# Shaping a minibinder for a fungal kinase-like domain

A tryptophan, with a second tryptophan right beside it, marks the helical surface considered here. The target is a kinase-like domain-containing protein from Sordariomycetes, and the sequence may cover just one domain of it. The binder is an 86-residue miniprotein. All structures and effects on binding are a model's predictions, not measurements.

Target sequence: MNLPSKKSILKSVSTGLAELHDTNIIHTDIKPSNILIDYEEVSEGDPAVTQVRISDLEDSVLLPPGSSIGGCLCGNELWQSPESWERAKQNTSSDIYSLAIVSIYVMLDDMILHAGEAELSGDIAWWHVLRRHISYFGDEEGFRGLLDHIGRESPFHECLIAVAADFDPERPRKPFALWHYVNPDFRDLIEKMARLDPKKRITAREALHHPWFQRGERAS

Starting binder: MFSFSFFNFSLSDDELRRIIERQIEAVERLIKELKDPEIAREARRRLRRIKRRLKRSKGHDLYEVLEYAWALWRWARRHLDEELDQ

The two are predicted to dock like this:
């Protein structure tokens, strides 16, 4: 799939999400299997467009988690906002975070919350997923906003603190803002959509007005 | 720019043990709300394993104990949510 088709798909999804959010409807399940299916436009003379398929998503997502004690790598945890792990405290900004993660997958072919094989083979796979949220999108202000959103009564509150305390100079954070190989406009858009503090995320309509959606295409 | 320091804090083993103990208490409260006796029994069995691991763990191994306690909470919470949807 070429860049114009990928951007068009993301623009369509963002538009649909904006319409839902205008009526205060939260989708709660933004993920590739719900997004990448409905575009089949084939252009004569453009063979890259004629080859788009989506069948591989079922093989990677639908396999039952058999024996994992954590169970945390089943389905939605790879696309959900960090506050969605509590379910009870989602809002429209939770969908925006998930859309950012999906957008990274579409544009970079990278499931950034999916831990590597070595990290997934242990009993602490959930730790690695949650650590990636904080590693890529965390900052002090955003993290405090997330903690305030979760609330001190939630057992997740102290879990987040413990994860945040697990970074050090030998295993540092890898802020998405420093991924210089990523197109700068796209990087800026994602950073605004994936802030840890749900109150600080841009809306779907604000995302549609971002320079990345407004400018012509360029490689990466 | 090479600074990757995000937070200026770390947790001691004692602080991490206290967090794990509070997580265990959260699991115990959740188990009392479960109506399915087989699920409650399984949750108690797993919780006893976690408590034993806590006693013998130190340093970085404590993060694994916390992860197990959190996973058990989520597992039990999912079952409670299913009971409430019925």
């Amino acid at each position: 799939m070429n860049l114009p088709s990928k951007k068009s798909i993301l623009k369509s999804v963002s538009t649909g999400l904006a319409e839902l959010h205008d009526t205060n409807i939260i989708h709660t399940d933004i993920k590739p299997s719900n997004i990448l299916i409905d575009y089949e436009e084939v252009s004569e003379g453009d063979p890259a467009v004629t080859q788009v398929r989506i069948s591989d998503l079922e093989d990677s997502v639908l396999l039952p988690p058999g024996s994992s004690i954590g169970g945390c790598l089943c389905g939605n945890e790879l696309w959900q906002s960090p506050e969605s792990w509590e379910r009870a405290k989602q809002n429209t900004s939770s969908d925006i975070y998930s859309l950012a993660i999906v957008s990274i997958y579409v544009m970079l072919d990278d499931m950034i919350l999916h831990a590597g094989e070595a990290e997934l083979s242990g009993d602490i796979a959930w730790w690695h997923v949650l650590r990636r949220h904080i590693s890529y999108f965390g900052d002090e202000e955003g993290f405090r906003g997330l903690l305030d959103h979760i609330g001190r009564e939630s057992p997740f509150h102290e879990c987040l603190i413990a994860v945040a305390a697990d970074f050090d100079p030998e295993r540092p954070r890898k802020p998405f803002a420093l991924w210089h190989y990523v197109n700068p406009d796209f990087r800026d858009l994602i950073e605004k959509m994936a802030r840890l503090d749900p109150k600080k995320r841009i809306t779907a309509r604000e995302a549609l007005h971002h320079p990345w959606f407004q400018r012509g295409e360029r490689a990466s | 720019m090479f600074s990757f320091s995000f937070f200026n804090f770390s947790l001691s083993d004692d602080e991490l043990r206290r967090i794990i103990e509070r997580q265990i208490e959260a699991v115990e409260r959740l188990i009392k709300e479960l109506k399915d006796p087989e699920i409650a029994r399984e949750a108690r069995r797993r919780l006893r394993r976690i408590k034993r691991r806590l006693k013998r763990s130190k340093g970085h191994d404590l993060y694994e104990v916390l992860e197990y306690a959190w996973a058990l909470w989520r597992w039990a919470r999912r079952h409670l949510d299913e009971e409430l949807d019925q």

Each variant carries one mutation and is compared with the parent, meaning the best design up to that point. Mutations always refer to the binder.

## 1. L11S

L11S — predicted call: far worse. In the parent, binder Leu11 lies in the loop before helix 1 and rests against target Ala162 and Ala165. With serine there, the model finds no reliable placement for the binder, so there are no new contacts to inspect. Alanines offer a low, nonpolar surface, and a short, polar serine presumably cannot cover it as leucine does. Leu11 stays.

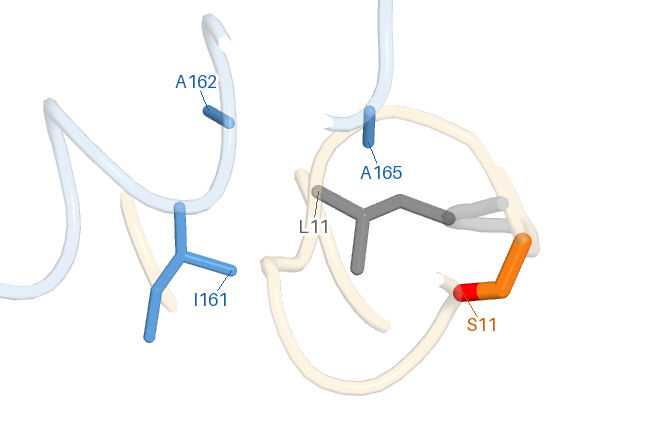
L11S laid onto the parent's pose near target Ile161, Ala162 and Ala165, with the old side chain in gray, the new one in orange and target residues in blue. Here and below, any dashes link polar atoms that lie close in one sampled model; a bond that most other predictions lack is treated as absent in the text.

## 2. L66N

It would seem that L66N leaves predicted affinity for the target far lower. Binder Leu66, on helix 3, lies against target Trp127 in the parent, and the variant has no dependable bound arrangement. Asparagine is close to leucine in size, but its amide needs hydrogen-bond partners. Trading a hydrocarbon for a polar group beside the indole ring is a likely cause of the loss. The parent is unchanged.

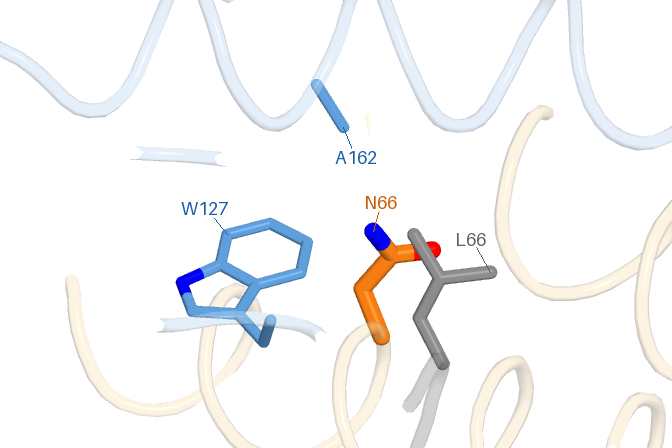
L66N, shown with target Trp127 and Ala162.

## 3. L11D

With the parent as the baseline, L11D sharply lowers predicted affinity. The leucine that covers target Ala162 and Ala165 is replaced, and again the binder cannot be placed with any certainty. Aspartate branches at the same carbon as leucine, but it carries a charge. Removing water from a carboxylate is costly, and alanine methyl groups offer nothing in return, which may explain the result.

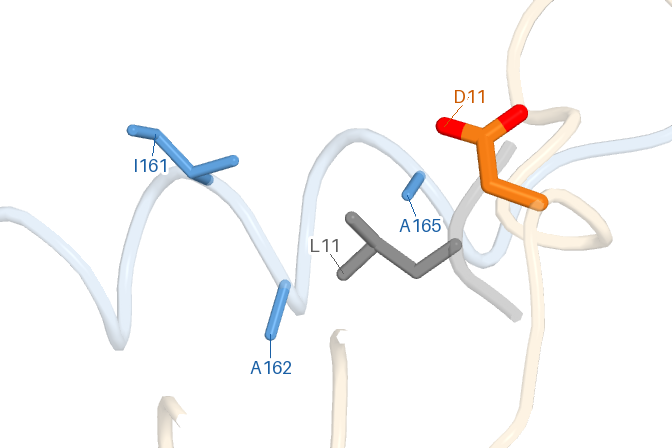
L11D laid onto the parent's pose, with target Ile161, Ala162 and Ala165.

## 4. R74M

What is modeled in this case is R74M, and it appears to leave binding essentially unaffected. Binder Arg74, on helix 3, forms a salt bridge with target Glu77 and leans on Trp85 and Trp126. Methionine gives up the salt bridge and Trp85, keeps Trp126 and reaches Phe156. Binder Trp73 also picks up target Arg87.

The gains may simply offset the losses. Both side chains are long and flexible, so reaching the aromatic surface could matter more here than charge. With no clear improvement, Arg74 is retained.

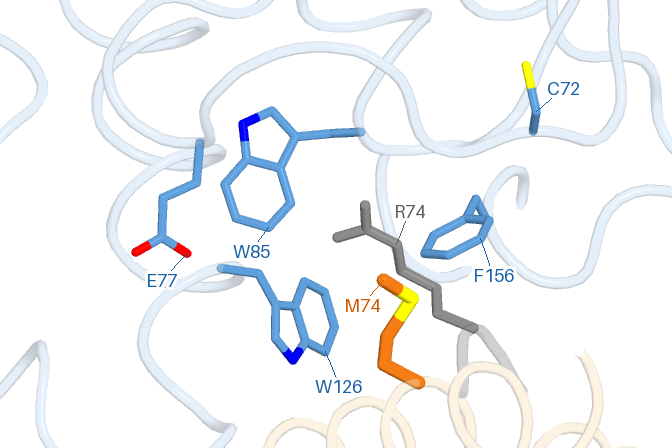
R74M among target Cys72, Glu77, Trp85, Trp126 and Phe156.

## 5. L11Y

L11Y — predicted call: much worse. Tyrosine has ample nonpolar surface to offer target Ala162 and Ala165, yet the model cannot settle on a complex. Its long, rigid ring may not fit where leucine does. Since serine and aspartate also fare badly, the simplest inference is that binder position 11 needs both nonpolar character and roughly leucine's dimensions.

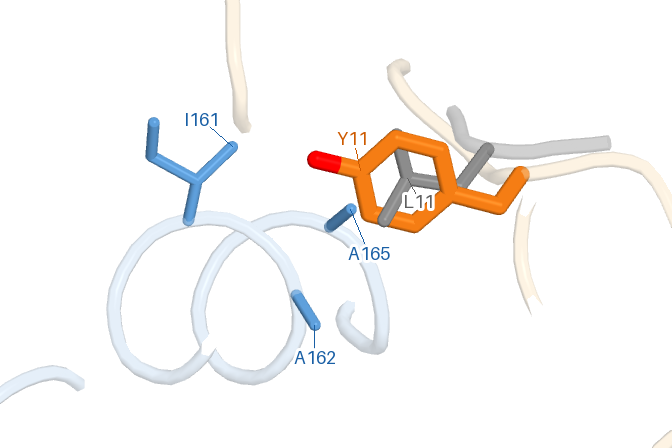
L11Y beside target Ile161, Ala162 and Ala165.

## 6. L66W

It would seem that L66W leaves expected affinity far lower. One might picture the new indole stacking on target Trp127, where binder Leu66 sits in the parent, but no trustworthy binding geometry emerges. The bulky ring may crowd the interface or disturb the binder's own core. Together with L66N, this suggests that the position suits a medium-sized aliphatic residue. Leu66 remains.

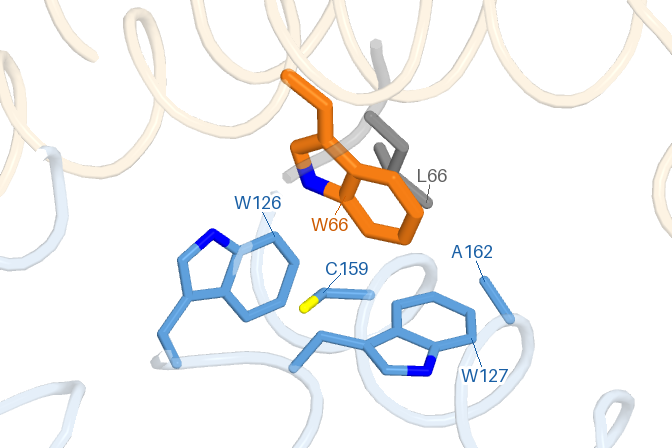
L66W with target Trp126, Trp127, Cys159 and Ala162.

## 7. F4W

With the parent as the baseline, F4W keeps predicted affinity about level. Binder Phe4, in the N-terminal loop, touches target Pro172. Tryptophan keeps that contact, spreads onto Asp168 and Pro169, and makes a backbone-to-backbone hydrogen bond with Arg173. Elsewhere, binder Gln23 meets target Pro155.

Aromatic rings sit well against prolines, but the added contacts bring no evident benefit. Perhaps holding a flexible chain end in place costs as much as it earns. The mutation is not carried forward.

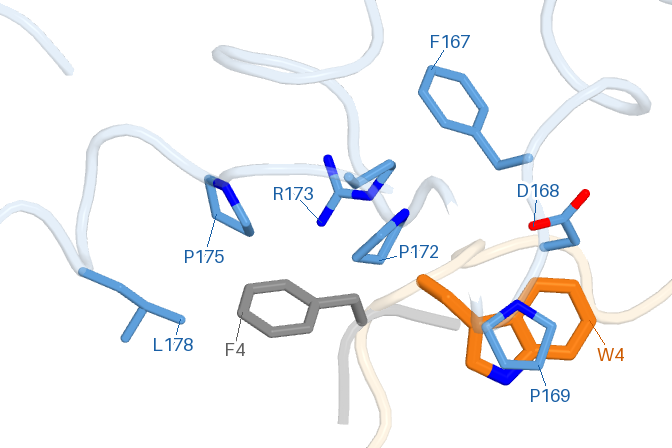
F4W with target Phe167, Asp168, Pro169, Pro172, Arg173, Pro175 and Leu178.

## 8. I19Q

What is modeled in this case is I19Q, and it appears to impair binding severely. Binder Ile19, on helix 1, rests against target Glu158, which also forms a salt bridge with binder Arg22. With glutamine, the binder's position on the target becomes uncertain.

A polar residue might look like a natural neighbor for glutamate, but glutamate also has a hydrocarbon stem. Isoleucine may cover that stem, or help hold helix 1 against the rest of the binder. Ile19 is kept.

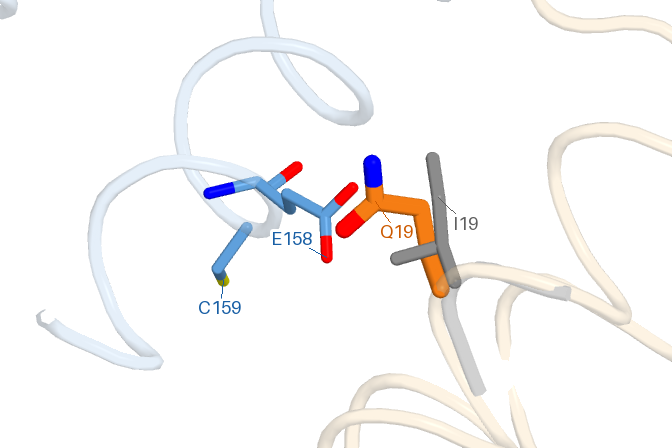
I19Q laid onto the parent's pose, next to target Glu158 and Cys159.

## 9. E67Q

E67Q — predicted call: better. Binder Glu67, on helix 3, lies against target Ile124 and Trp127, and glutamine keeps both contacts. The one addition is elsewhere, between binder Gln23 and target Pro155. That contact also appears with F4W, so it is a weak explanation.

Charge is a more plausible one. Glutamine preserves the shape of glutamate while removing a negative charge from nonpolar surroundings, close to target Asp123. This variant becomes the parent.

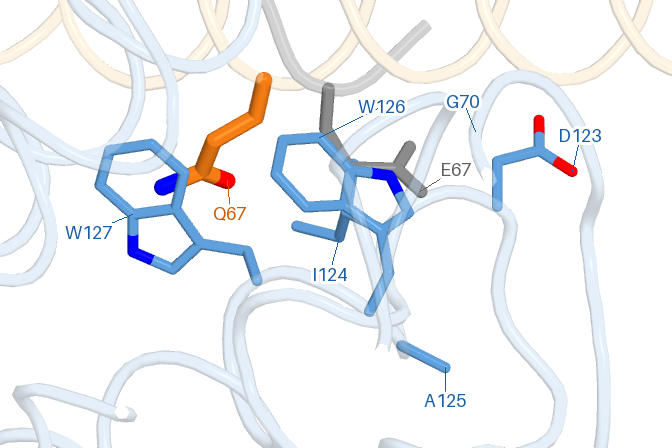
E67Q with target Gly70, Asp123, Ile124, Ala125, Trp126 and Trp127.

## 10. F9H

It would seem that F9H leaves predicted affinity higher. In the current parent, binder Phe9 in the N-terminal loop contacts target Ala165, whereas histidine only grazes it. The gains come earlier in the loop. Binder Ser5 and the backbone of Phe6 now hydrogen-bond to target Glu140, and Phe6 trades its nonpolar contact with Glu140 for one with Arg144. Binder Leu66 also slips off target Trp127.

Histidine itself contributes little contact, so the benefit is probably indirect: a smaller, more polar ring may let the loop settle differently. The new parent carries F9H and E67Q.

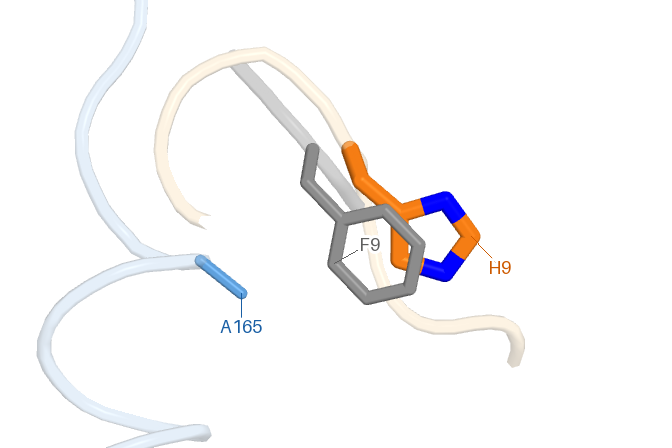
F9H near target Ala165.

## 11. Y68F

With the parent as the baseline, Y68F leaves predicted affinity about where it is. Binder Tyr68, on helix 3, now lies against target Ile124, and phenylalanine does the same. Binder Leu66 regains target Trp127, without a clear benefit. The two rings differ only by a hydroxyl, which seems to matter little against this nonpolar partner. Tyr68 stays.

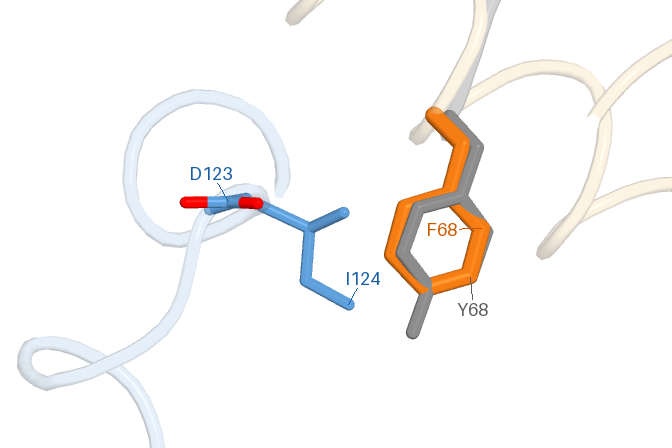
Y68F beside target Asp123 and Ile124.

## 12. W73K

What is modeled in this case is W73K, and it appears to weaken binding. Binder Trp73, on helix 3, covers target Glu86 and Pro155. Lysine only brushes Pro155 and makes no salt bridge with Glu86. Binder Trp70 gains target Leu130 but loses Pro155, and binder Gln23 loses a hydrogen bond to the Pro155 backbone.

A broad indole probably covers the proline ring in a way that a thin, charged chain cannot, and it may support the neighboring contacts too. Trp73 is retained.

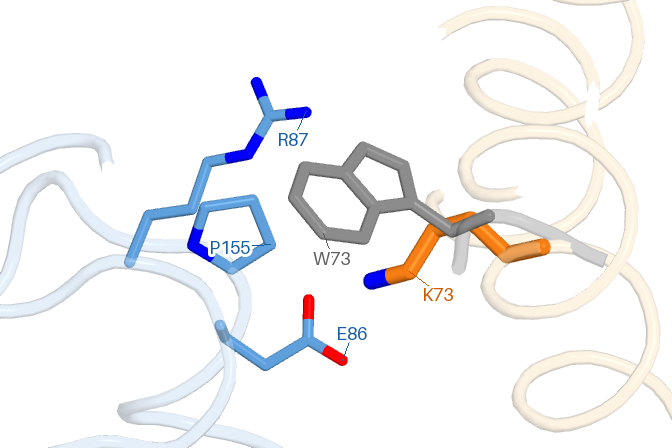
W73K with target Glu86, Arg87 and Pro155.

## 13. F4L

F4L — predicted call: worse. In this parent, binder Phe4 has only a glancing contact with target Arg144, and leucine sits against that arginine more fully. The contacts therefore do not explain the decline. Since tryptophan is tolerated here in an earlier parent, an aromatic ring may help the loop hold its shape, but that is tentative. Phe4 stays.

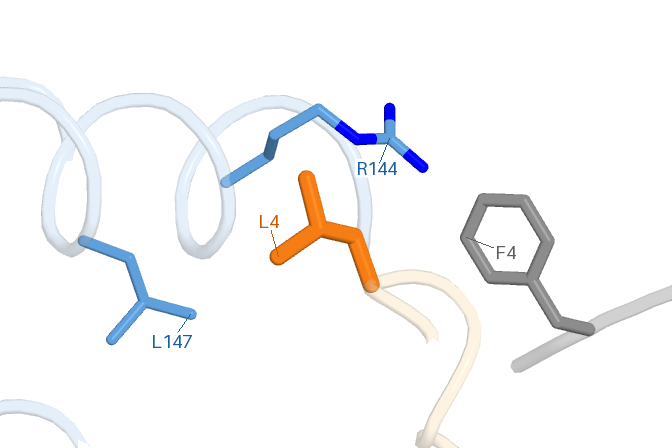
F4L with the parent binder laid onto the variant's pose, near target Arg144 and Leu147.

## 14. F7W

It would seem that F7W leaves expected affinity lower. Binder Phe7 now occupies a pocket formed by target Ile134, Gly138, Asp139, Glu140, Phe143, Ala164 and Arg173, much of which Phe6 touches in the starting design. Its backbone also hydrogen-bonds to Glu140.

Tryptophan reaches the same residues but loses that hydrogen bond. Binder Phe6 loses its own backbone bond to Glu140 and its contact with Arg144. The larger ring presumably fits only by displacing the loop's backbone. The parent keeps Phe7.

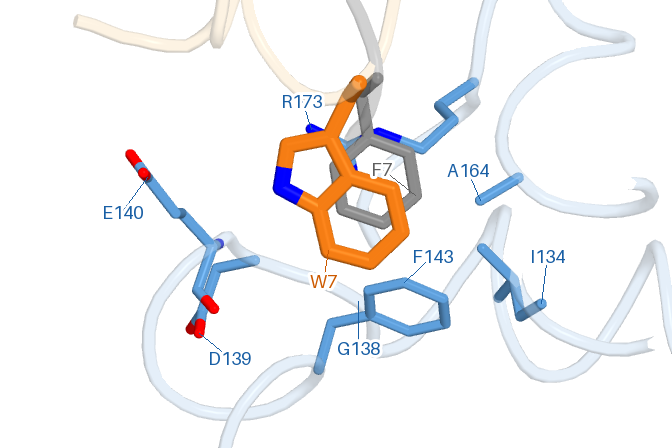
F7W among target Ile134, Gly138, Asp139, Glu140, Phe143, Ala164 and Arg173.

## 15. W70G

With the parent as the baseline, W70G raises predicted affinity. Binder Trp70, on helix 3, touches target Glu86, Trp126, Pro155, Phe156 and Cys159, while glycine retains only a faint contact with Trp126. Its neighbors adjust: binder Leu66 returns to target Trp127, Ala71 reaches Asp123, and Trp73 exchanges Glu86 for Phe156. Binder Gln23 loses its hydrogen bond to the Pro155 backbone.

Glycine usually destabilizes a helix, and here it also removes a large contact surface. One reading is that the indole props helix 3 away from the target, and that removing it lets the helix seat better. This variant becomes the parent, with F9H and E67Q carried along.

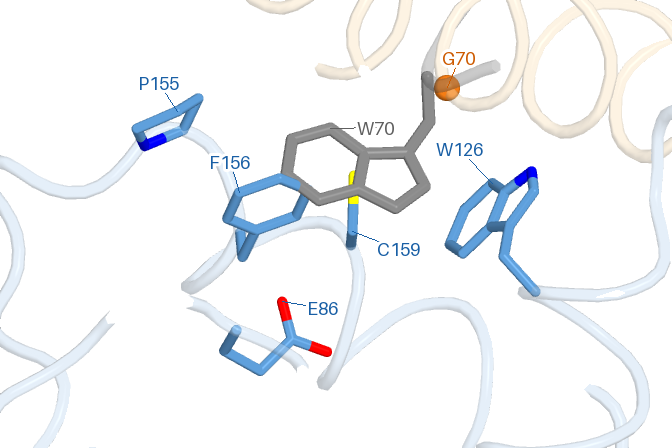
W70G with target Glu86, Trp126, Pro155, Phe156 and Cys159.

## 16. E42D

What is modeled in this case is E42D, and it appears to leave binding much the same. Binder position 42 is on helix 2, and neither glutamate nor aspartate makes a lasting contact with the target. Shortening a side chain away from the interface, while keeping its charge, would be expected to do little. Glu42 stays.

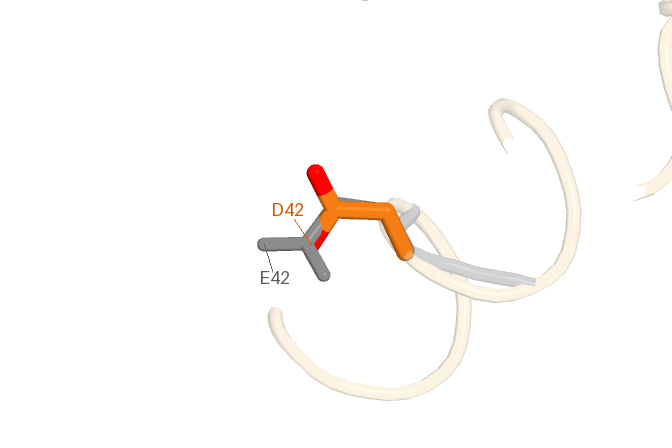
E42D, with no target residue close enough to be drawn.

## What this target wants

The best design overall combines F9H, E67Q and W70G. It is predicted to bind far better than the starting design, and the model is confident of its interface.

Final binder: MFSFSFFNHSLSDDELRRIIERQIEAVERLIKELKDPEIAREARRRLRRIKRRLKRSKGHDLYEVLQYAGALWRWARRHLDEELDQ

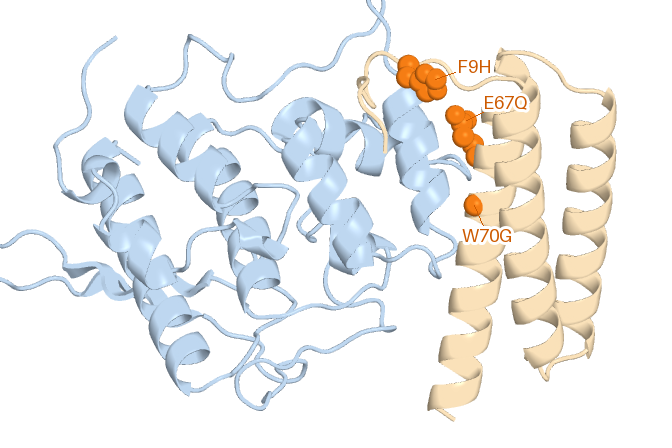
The final complex, with the target in pale blue, the binder in pale orange and the side chains that differ from the start as orange spheres.

In the binder's N-terminal loop, the predictions favor phenylalanine at position 7, in the pocket by target Ile134 and Phe143. Binder Ser5 and the backbones of Phe6 and Phe7 hydrogen-bond to target Glu140, an arrangement that accompanies histidine at position 9. Position 4 does better with an aromatic ring than with leucine.

They also strongly favor medium-sized aliphatic side chains at binder Leu11, over target Ala162 and Ala165, at Ile19, against Glu158, and at Leu66, beside Trp127. Every replacement tried at these positions is predicted to be far worse.

Along helix 3, the predictions favor neutral glutamine at position 67, by target Ile124 and Trp127, glycine over tryptophan at 70, and a broad ring at 73, over target Pro155 and Phe156. Position 68 accepts tyrosine or phenylalanine, and 74 accepts arginine or methionine.

The changes to avoid, on these predictions, are polar or charged groups at the nonpolar anchors and larger rings at positions 7, 11 and 66. Added contact is a poor guide here, and a smaller side chain can be favored when its neighbors fit better as a result.